Refining a minibinder against a Pseudomonas SOS response repressor

The starting design was a helical minibinder of 88 residues, set against the SOS response transcriptional repressor of Pseudomonas, a RecA-mediated autopeptidase. It rested mainly on its third and fourth helices. Structures and effects on binding were all computed, and none was measured.

Target: MERHERIARAIKLSGKKKGEIASLCGVANSAVTQWVTGESKSLRPENLYALAKATGFRAEWLAIGEGDEQEASESNVAMAAQPTKSFRYPVVSWVAAGSWAEAVEPYPAGTSDTYEYSEYDSKGPAFWLKVKGDSMTAPAGQSITEGTLILVDTEAEVLPGKLVVAKLPDSNEATFKKLVSDGGQWFLKPLNPGYPIQPFNENCRIVGVVVQALQKFY

Starting binder: MSEKEKEVKELKRRIKNLRKMKRERAKKFLSEEEFKEYEKASEKIQKFVDENEEGDIKELRQYHSVFLLPPVPRVLLRAMKKLVEEKQ

Predicted starting complex, target first:
């Protein structure tokens, strides 16, 4: 089944008119027509995400046909306090995250025994890491303490100011830092001022952007 | 040659070399459609580098830093497209 056929099916089964889909996605009616007919050979990630939300179909299924068409039936949640839409991501080791930086393939779904949920809808492969040590613990301002779960989106836009997970050459483990810029040059900065700032150079690999931190006290 | 002129020349060389290396990985693993977009953005940035006759070193450092990003799954492509949008 081609992508445009999956999109057409999703819109049909949503029961929404083309104009309503266009409005929900923030695009012209002609853009929706192009998606359905296959005239558009690619979809921008933001449009794919918006279409998934508008139709209730999974973005990964719409994009590449993988997994179930829909989340486990939305219709089944109407009678209780309805849970918000949640996504499941594996909790992985810092070694696995470091290996991911060198890998060709996305992190395979279902390869971990431990998962954690988030309302964050990642457009690409994502996973949780449990913070080790105190290099991102700060006395003031933004601070992420040991034991915090951080959600890493490997497809999120990498910009100075973001918190990132990166692989450095002298360890098989990934590391957690803030990406900063000075004079166009990028650096990896620990939030703990007791640790050294490091230049971002050819020996570093970005694993992804940290988009959420989660602490459990239970 | 001044220290600034040396740095500009070296940054241009490094950007060109990184662009070559990243292209081979991008070609191998991106879809054909994504690779077309990758090549368009990469070519536009190379044009910006070539047209940087005044040696705006901040701009060149930014391009160099961006080309350190992985070409897969799509991180380098997204960063290049953003730089092209901002320039134009």
């Amino acid at each position: 089944m081609e992508r445009h056929e999956r999109i057409a099916r999703a819109i049909k089964l949503s029961g929404k008119k083309k104009g309503e889909i266009a409005s929900l996605c923030g695009v012209a009616n002609s853009a929706v027509t192009q998606w359905v007919t296959g005239e558009s050979k690619s979809l921008r990630p933001e449009n794919l995400y918006a279409l998934a939300k508008a139709t209730g179909f999974r973005a990964e299924w719409l994009a590449i046909g993988e997994g179930d068409e829909q989340e486990a039936s939305e219709s089944n949640v109407a009678m209780a306090a309805q849970p918000t839409k949640s996504f499941r991501y594996p909790v992985v080791s810092w070694v696995a995250a470091g290996s991911w930086a060198e890998a060709v393939e996305p992190y395979p779904a279902g390869t971990s025994d431990t998962y954690e949920y988030s309302e964050y809808d990642s457009k690409g492969p994502a996973f949780w890491l449990k913070v080790k040590g105190d290099s991102m613990t700060a006395p003031a301002g933004q601070s992420i303490t040991e034991g915090t779960l951080i959600l890493v989106d490997t497809e999120a836009e990498v910009l100075p100011g973001k918190l990132v997970v990166a692989k450095l050459p002298d360890s098989n483990e990934a590391t957690f830092k803030k990406l900063v810029s000075d004079g166009g040059q990028w650096f990896l900065k620990p939030l703990n001022p007791g640790y050294p700032i490091q230049p971002f150079n050819e020996n570093c690999r970005i694993v992804g952007v940290v988009v959420q931190a989660l602490q459990k006290f239970y | 040659m001044s220290e600034k002129e040396k740095e500009v020349k070296e940054l241009k060389r490094r950007i060109k070399n990184l662009r070559k290396m990243k292209r081979e990985r991008a070609k191998k693993f991106l879809s054909e459609e994504e690779f077309k977009e990758y090549e368009k953005a990469s070519e536009k940035i190379q044009k910006f580098v070539d047209e940087n006759e005044e040696g705006d070193i901040k701009e060149l450092r930014q391009y160099h830093s961006v080309f350190l990003l992985p070409p897969v799954p799509r991180v380098l492509l997204r960063a290049m497209k953003k730089l092209v949008e901002e320039k134009q």

On the binder's third helix, Ser65, Val66 and Leu69 gathered around the target's Trp186, while Leu68 lay against Phe200, Asn201 and Glu202. The fourth helix offered Arg74, Arg78 and Lys82 to the target's acidic Glu155 and Glu157. A script chose the swaps, and each round was compared with the best design so far, called the reference.

The first round combined L18K, E37D and V75I, which in this model appeared to leave the binder worse at binding. The binder's Val75 had rested on the target's Val158, Leu18 had grazed Glu202, and Glu37 had no lasting contact. The variant could not be placed reliably. Isoleucine may have crowded Val158, but simultaneous swaps cannot be judged separately.

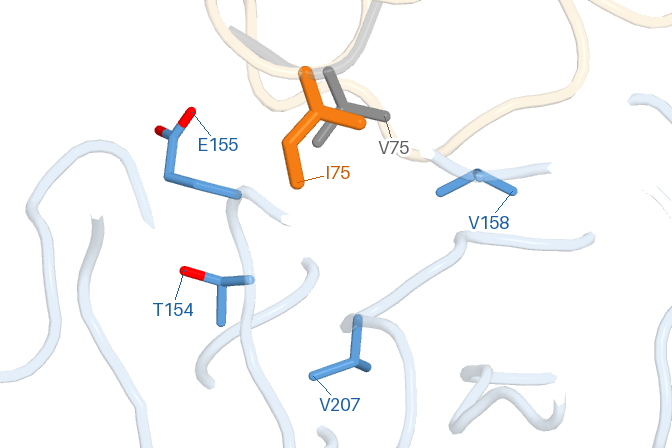
V75I overlaid on the earlier pose near Glu155 and Val158, with the old side chain gray, the new one orange and target residues blue. In every panel, a dashed line is a polar contact in that particular model; the text goes by what most predictions agree on, which may be fewer bonds.

The second round tried R61F, L69A and R74L, and the predicted effect on affinity was detrimental. The binder's Arg61 had lain along the target's Gly184 and Gln185, Leu69 had covered Val158, Trp186 and Ile206, and Arg74 had paired with Glu155. No dependable pose emerged, plausibly because alanine covers little hydrophobic surface and leucine cannot form a salt bridge.

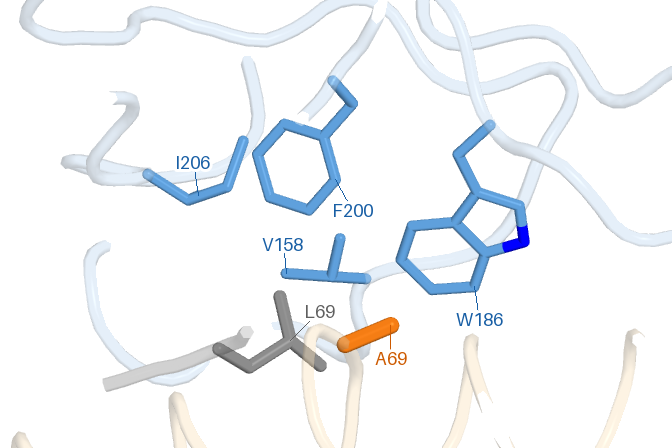
L69A overlaid on the earlier pose beside Val158, Trp186, Phe200 and Ile206.

Next, L68T with K82H was predicted to weaken binding, and the pose became uncertain. Threonine is shorter and more polar than the leucine that reached the target's Phe200. Histidine, usually neutral, would be a poor substitute in the salt bridge from Lys82 to the target's Glu157.

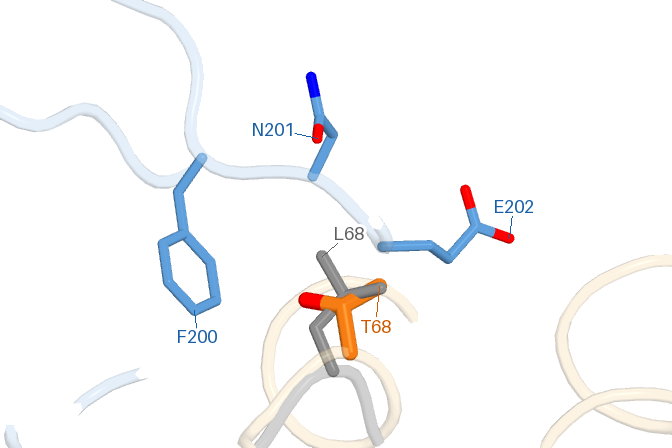
L68T beside Phe200, Asn201 and Glu202.

For the F29R and R61E variant of round four, expected binding was weaker than the reference's. The binder's Phe29, on the first helix, had touched the target's Val104. The swaps put a long, charged side chain by that nonpolar residue and reversed the charge near Gly184, and the model found no convincing placement.

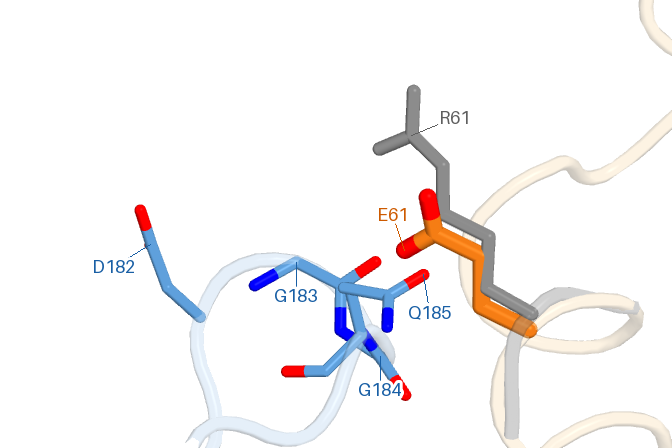
R61E overlaid on the earlier pose near Asp182, Gly183, Gly184 and Gln185.

Round five paired F29N with R61E, which in the model left the binder far better at binding. Asn29 still met the target's Val104, while Glu61 only skimmed Gly183 and Gly184. The pose shifted, and the binder's Lys58, Val66 and Pro73 lost their contacts. In exchange, Arg25 hydrogen-bonded to the backbone of the target's Ala101, His64 bonded to Glu202, and Arg14 leaned on Glu202 too. Only position 29 distinguished this variant from the previous one, so asparagine evidently suited it better than arginine. Both swaps were carried forward.

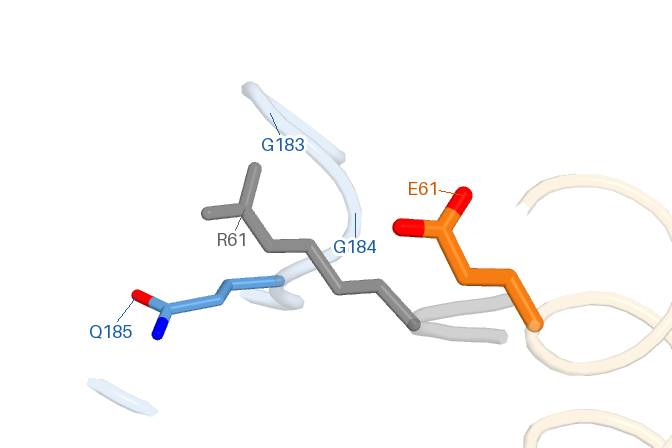
R61E beside Gly183, Gly184 and Gln185.

Round six brought M21N, N29W and E61H, with a strongly detrimental predicted effect on affinity. The binder's Met21 had only brushed the target's Glu202 and Arg205, and Glu61 was similarly peripheral. Tryptophan's bulk beside Val104 may have mattered, but without a trustworthy pose the cause stayed open.

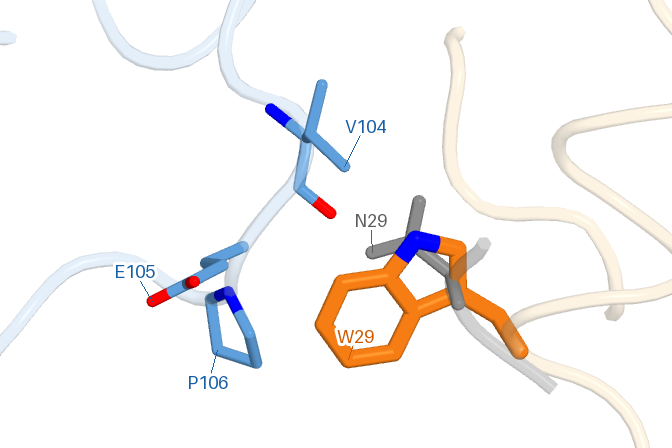
N29W beside Val104, Glu105 and Pro106.

L18F, N29Q and L68M, in round seven, were predicted to weaken binding greatly. The binder's Leu18 and Leu68 had both touched the target's Glu202, with Leu68 also against Trp186 and Phe200, and Asn29 had met Val104. The replacements broadly kept their chemical character, yet the binder had no clear placement, suggesting that shape mattered too.

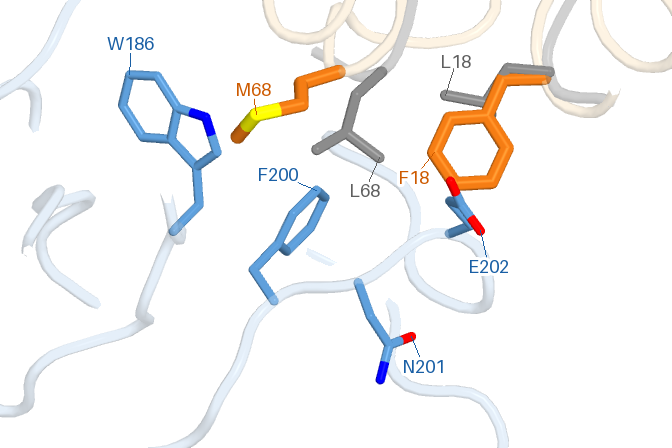
L68M and L18F overlaid on the earlier pose near Trp186, Phe200 and Glu202.

With R14P, L18Y and E61Q in round eight, expected binding fell far below the reference's, and no pose was well supported. The binder's Arg14 and Leu18 had both lain against the target's Glu202. Proline tends to disrupt a helix, so it may have disturbed both contacts, while tyrosine added bulk and glutamine removed a charge.

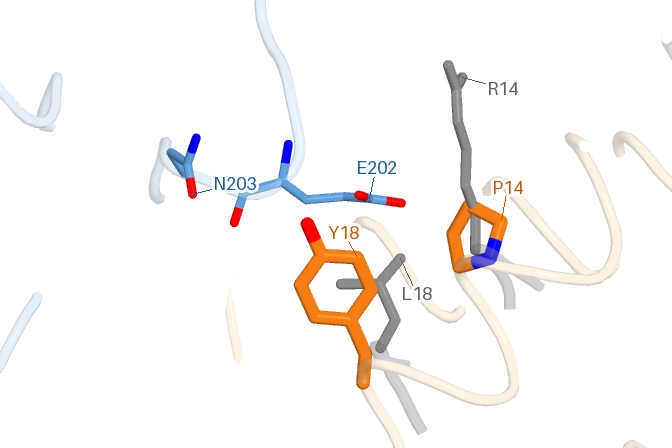
L18Y and R14P overlaid on the earlier pose near Glu202 and Asn203.

Round nine tested R25I alone, and in this model it appeared to leave the binder far worse at binding. The binder's Arg25 had hydrogen-bonded to the backbone of the target's Ala101 and Ala103. Isoleucine has neither the reach nor the side-chain donors for this, which probably explains why the pose no longer held.

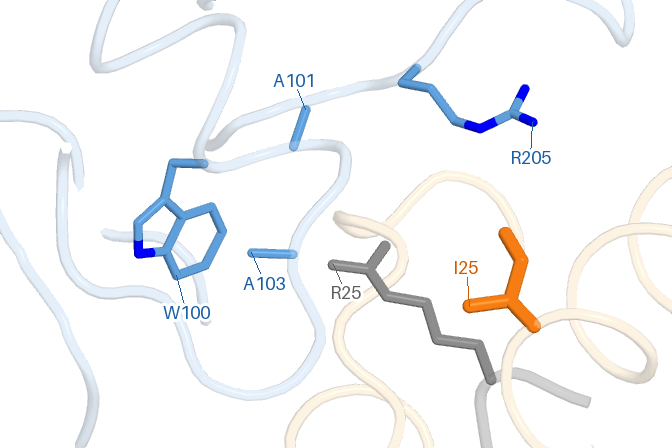
R25I beside Trp100, Ala101, Ala103 and Arg205.

Round ten tried N29F, and the computed effect on affinity was strongly detrimental, with no reliable pose. This restored the original residue and left R61E as the only change from the start, so R61E alone could not account for round five's gain. Both asparagine and phenylalanine had been able to touch the target's Val104, so the contacts did not explain the preference.

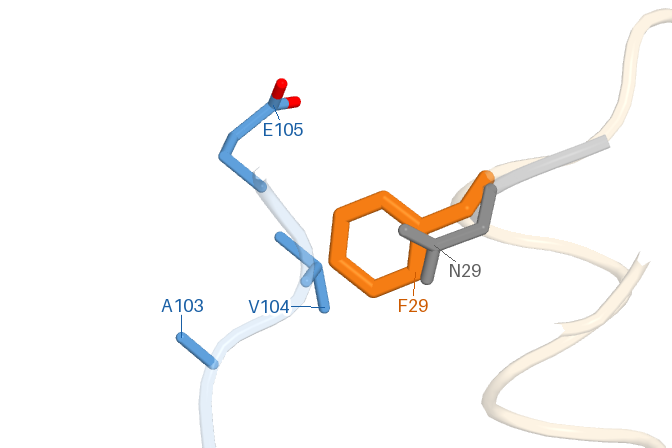
N29F overlaid on the earlier pose near Ala103, Val104 and Glu105.

In round eleven, E53P and E86A were predicted to weaken binding sharply. Neither the binder's Glu53, in a loop, nor Glu86, on the fourth helix, had touched the target consistently. The contacts gave no reason for the uncertain pose that followed, though an effect on the binder's fold or charge was possible.

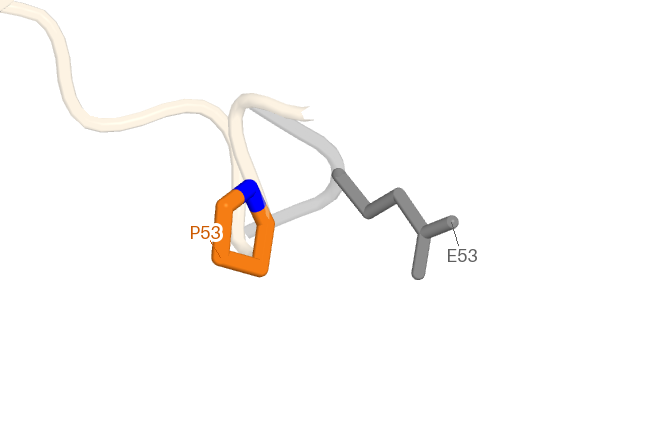
E53P overlaid on the earlier pose, with no target residue close enough to draw.

For V72N, in round twelve, expected binding was stronger than the reference's. The binder's Val72, in the loop between the third and fourth helices, had rested on the target's Trp100 and Glu155. Asn72 instead hydrogen-bonded to the backbone of Thr154, suggesting that a small, neutral amide suited this exposed main chain. Elsewhere, the binder's Met21 settled against Glu202 as Arg14 left it, and Arg78 lost its bond to the Glu155 backbone. The swap was kept.

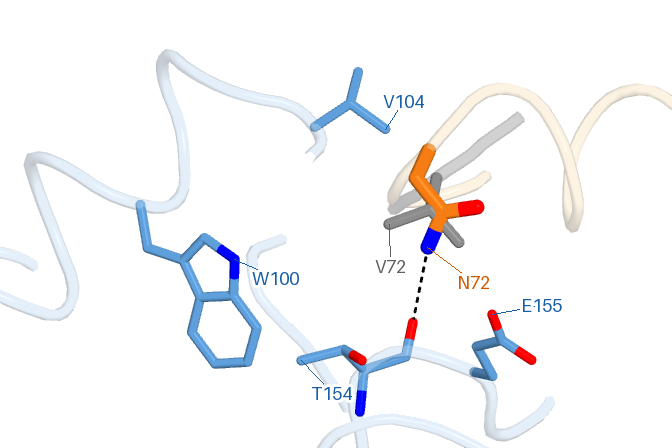
V72N beside Trp100, Val104, Thr154 and Glu155.

Round thirteen combined R25E, N72E and R74T, which left the modelled binder far worse at binding and without a credible pose. The binder's Arg25 had sat near the like-charged Arg205 of the target, so a charge reversal might seem attractive. However, glutamate cannot donate the hydrogen bond that arginine had made to Ala101. Glu72 likewise gave up a donor near Thr154 and brought negative charge toward Glu155, which Arg74 had touched only lightly.

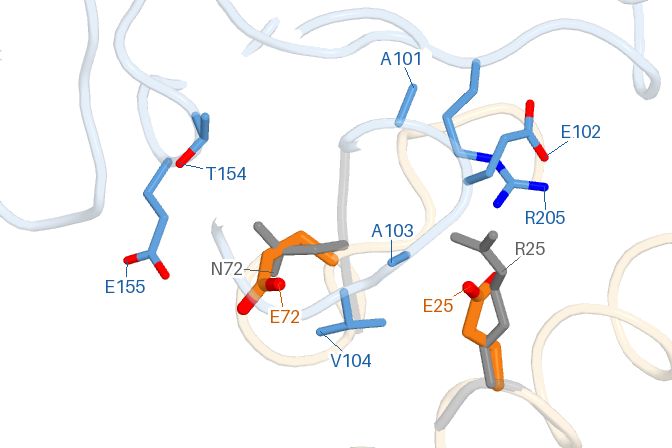
R25E and N72E overlaid on the earlier pose near Ala101, Thr154, Glu155 and Arg205.

Round fourteen tried N29F, P70Q and P71N, and the predicted effect on affinity was beneficial. In the binder's loop, Pro70 had made no lasting contact, whereas Gln70 lay against the target's Val158 and hydrogen-bonded to its backbone. Pro71 had rested on Val158 and Ile206, whereas Asn71 bonded to the backbone of Ala101 and Ile206 and sat against Arg205 and Ile206. Phe29 extended beyond Val104 to Glu105 and Pro106. Given round ten, the altered loop probably made phenylalanine acceptable, although no swap here could be credited individually. All three were carried forward.

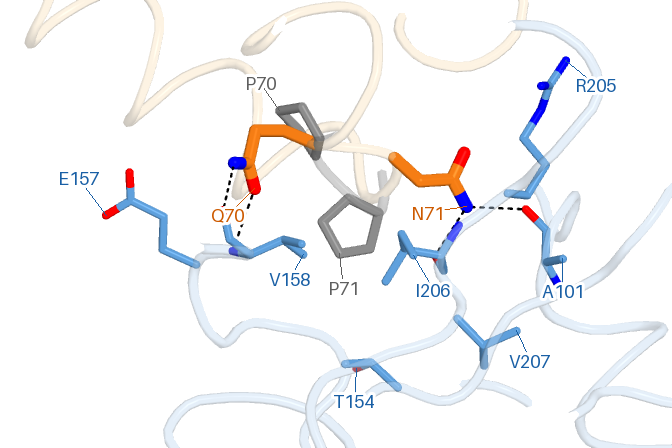
P71N and P70Q beside Ala101, Val158, Arg205 and Ile206.

L68P with R78L, in round fifteen, was predicted to weaken binding severely. Pro68 kept the target's Trp186 and Glu202 but lost Phe200 and Asn201. The binder's Arg78 had held Glu155 through a salt bridge and a backbone hydrogen bond, while Leu78 made no lasting contact. The binder's Arg25, Phe29 and Leu69 also lost contacts, suggesting a wider loosening.

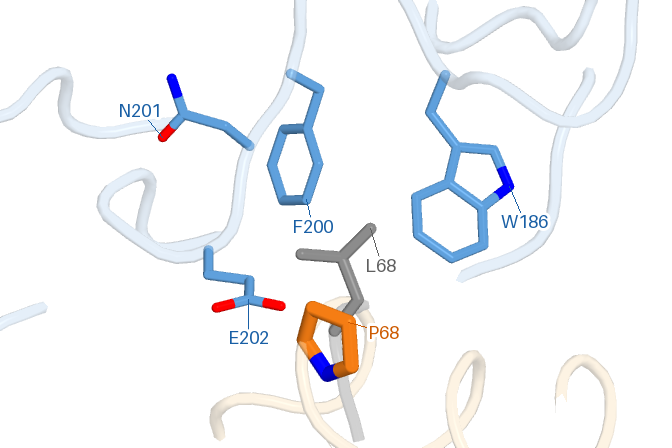
L68P beside Trp186, Phe200, Asn201 and Glu202.

For the F29V, N71A and V75G variant of round sixteen, expected binding was far weaker than the reference's. Val29 reached only the target's Val104, Ala71 lost the backbone bonds and merely skimmed Arg205 and Ile206, and Gly75 gave up valine's contact with Glu155 and Glu157. The binder's Asn72 also lost its bond to Thr154. The smaller side chains apparently left too little to hold the target.

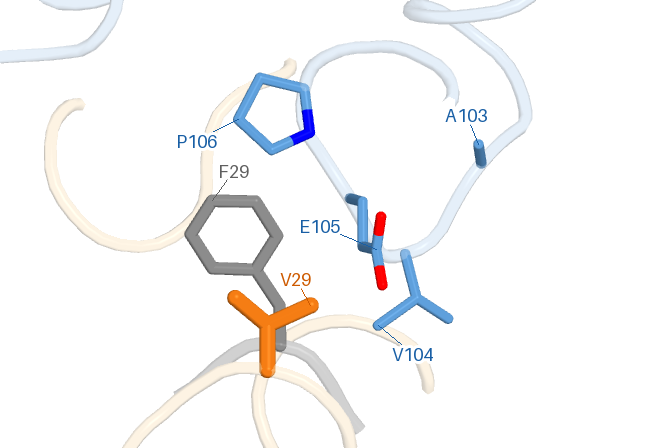
F29V beside Ala103, Val104, Glu105 and Pro106.

The best design was therefore that of round fourteen, differing from the start by R61E, P70Q, P71N and V72N. Its interface was modelled with confidence, and its predicted binding was far stronger than the starting design's.

Final binder: MSEKEKEVKELKRRIKNLRKMKRERAKKFLSEEEFKEYEKASEKIQKFVDENEEGDIKELEQYHSVFLLQNNPRVLLRAMKKLVEEKQ

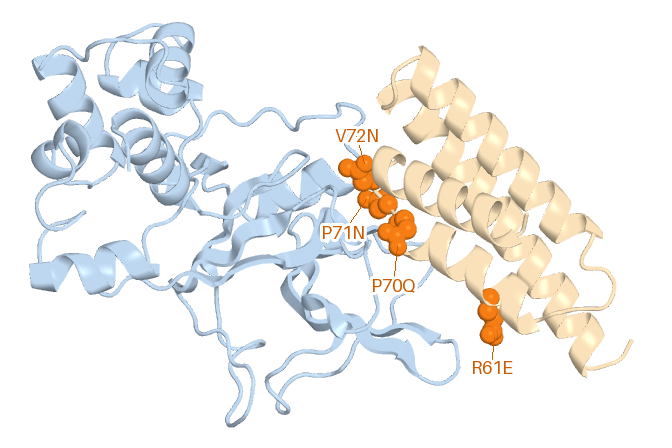
The whole final complex, with the target pale blue, the binder pale orange and side chains that differ from the start as orange spheres.

For this target, the predictions favored a hydrophobic center surrounded by hydrogen bonds to exposed backbone. The binder's Leu68 and Leu69 covered the target's Trp186 and Phe200. Neutral amides at binder positions 70, 71 and 72 bonded to Val158, Ala101, Ile206 and Thr154, and a long donor, Arg25, reached Ala101 and Ala103. Single swaps directly supported Arg25 and Asn72, while most other evidence came from combinations. The binder's Arg74 and Arg78 complemented the target's Glu155, with Val75 alongside, and Arg14, Leu18 and His64 met Glu202. Position 29, facing Val104, depended on context: asparagine was favored with the original loop, while phenylalanine worked with the polar one. The predictions argued against shrinking the central leucines, putting proline in the contact helices, removing backbone-binding donors or stripping positive charge from beside Glu155.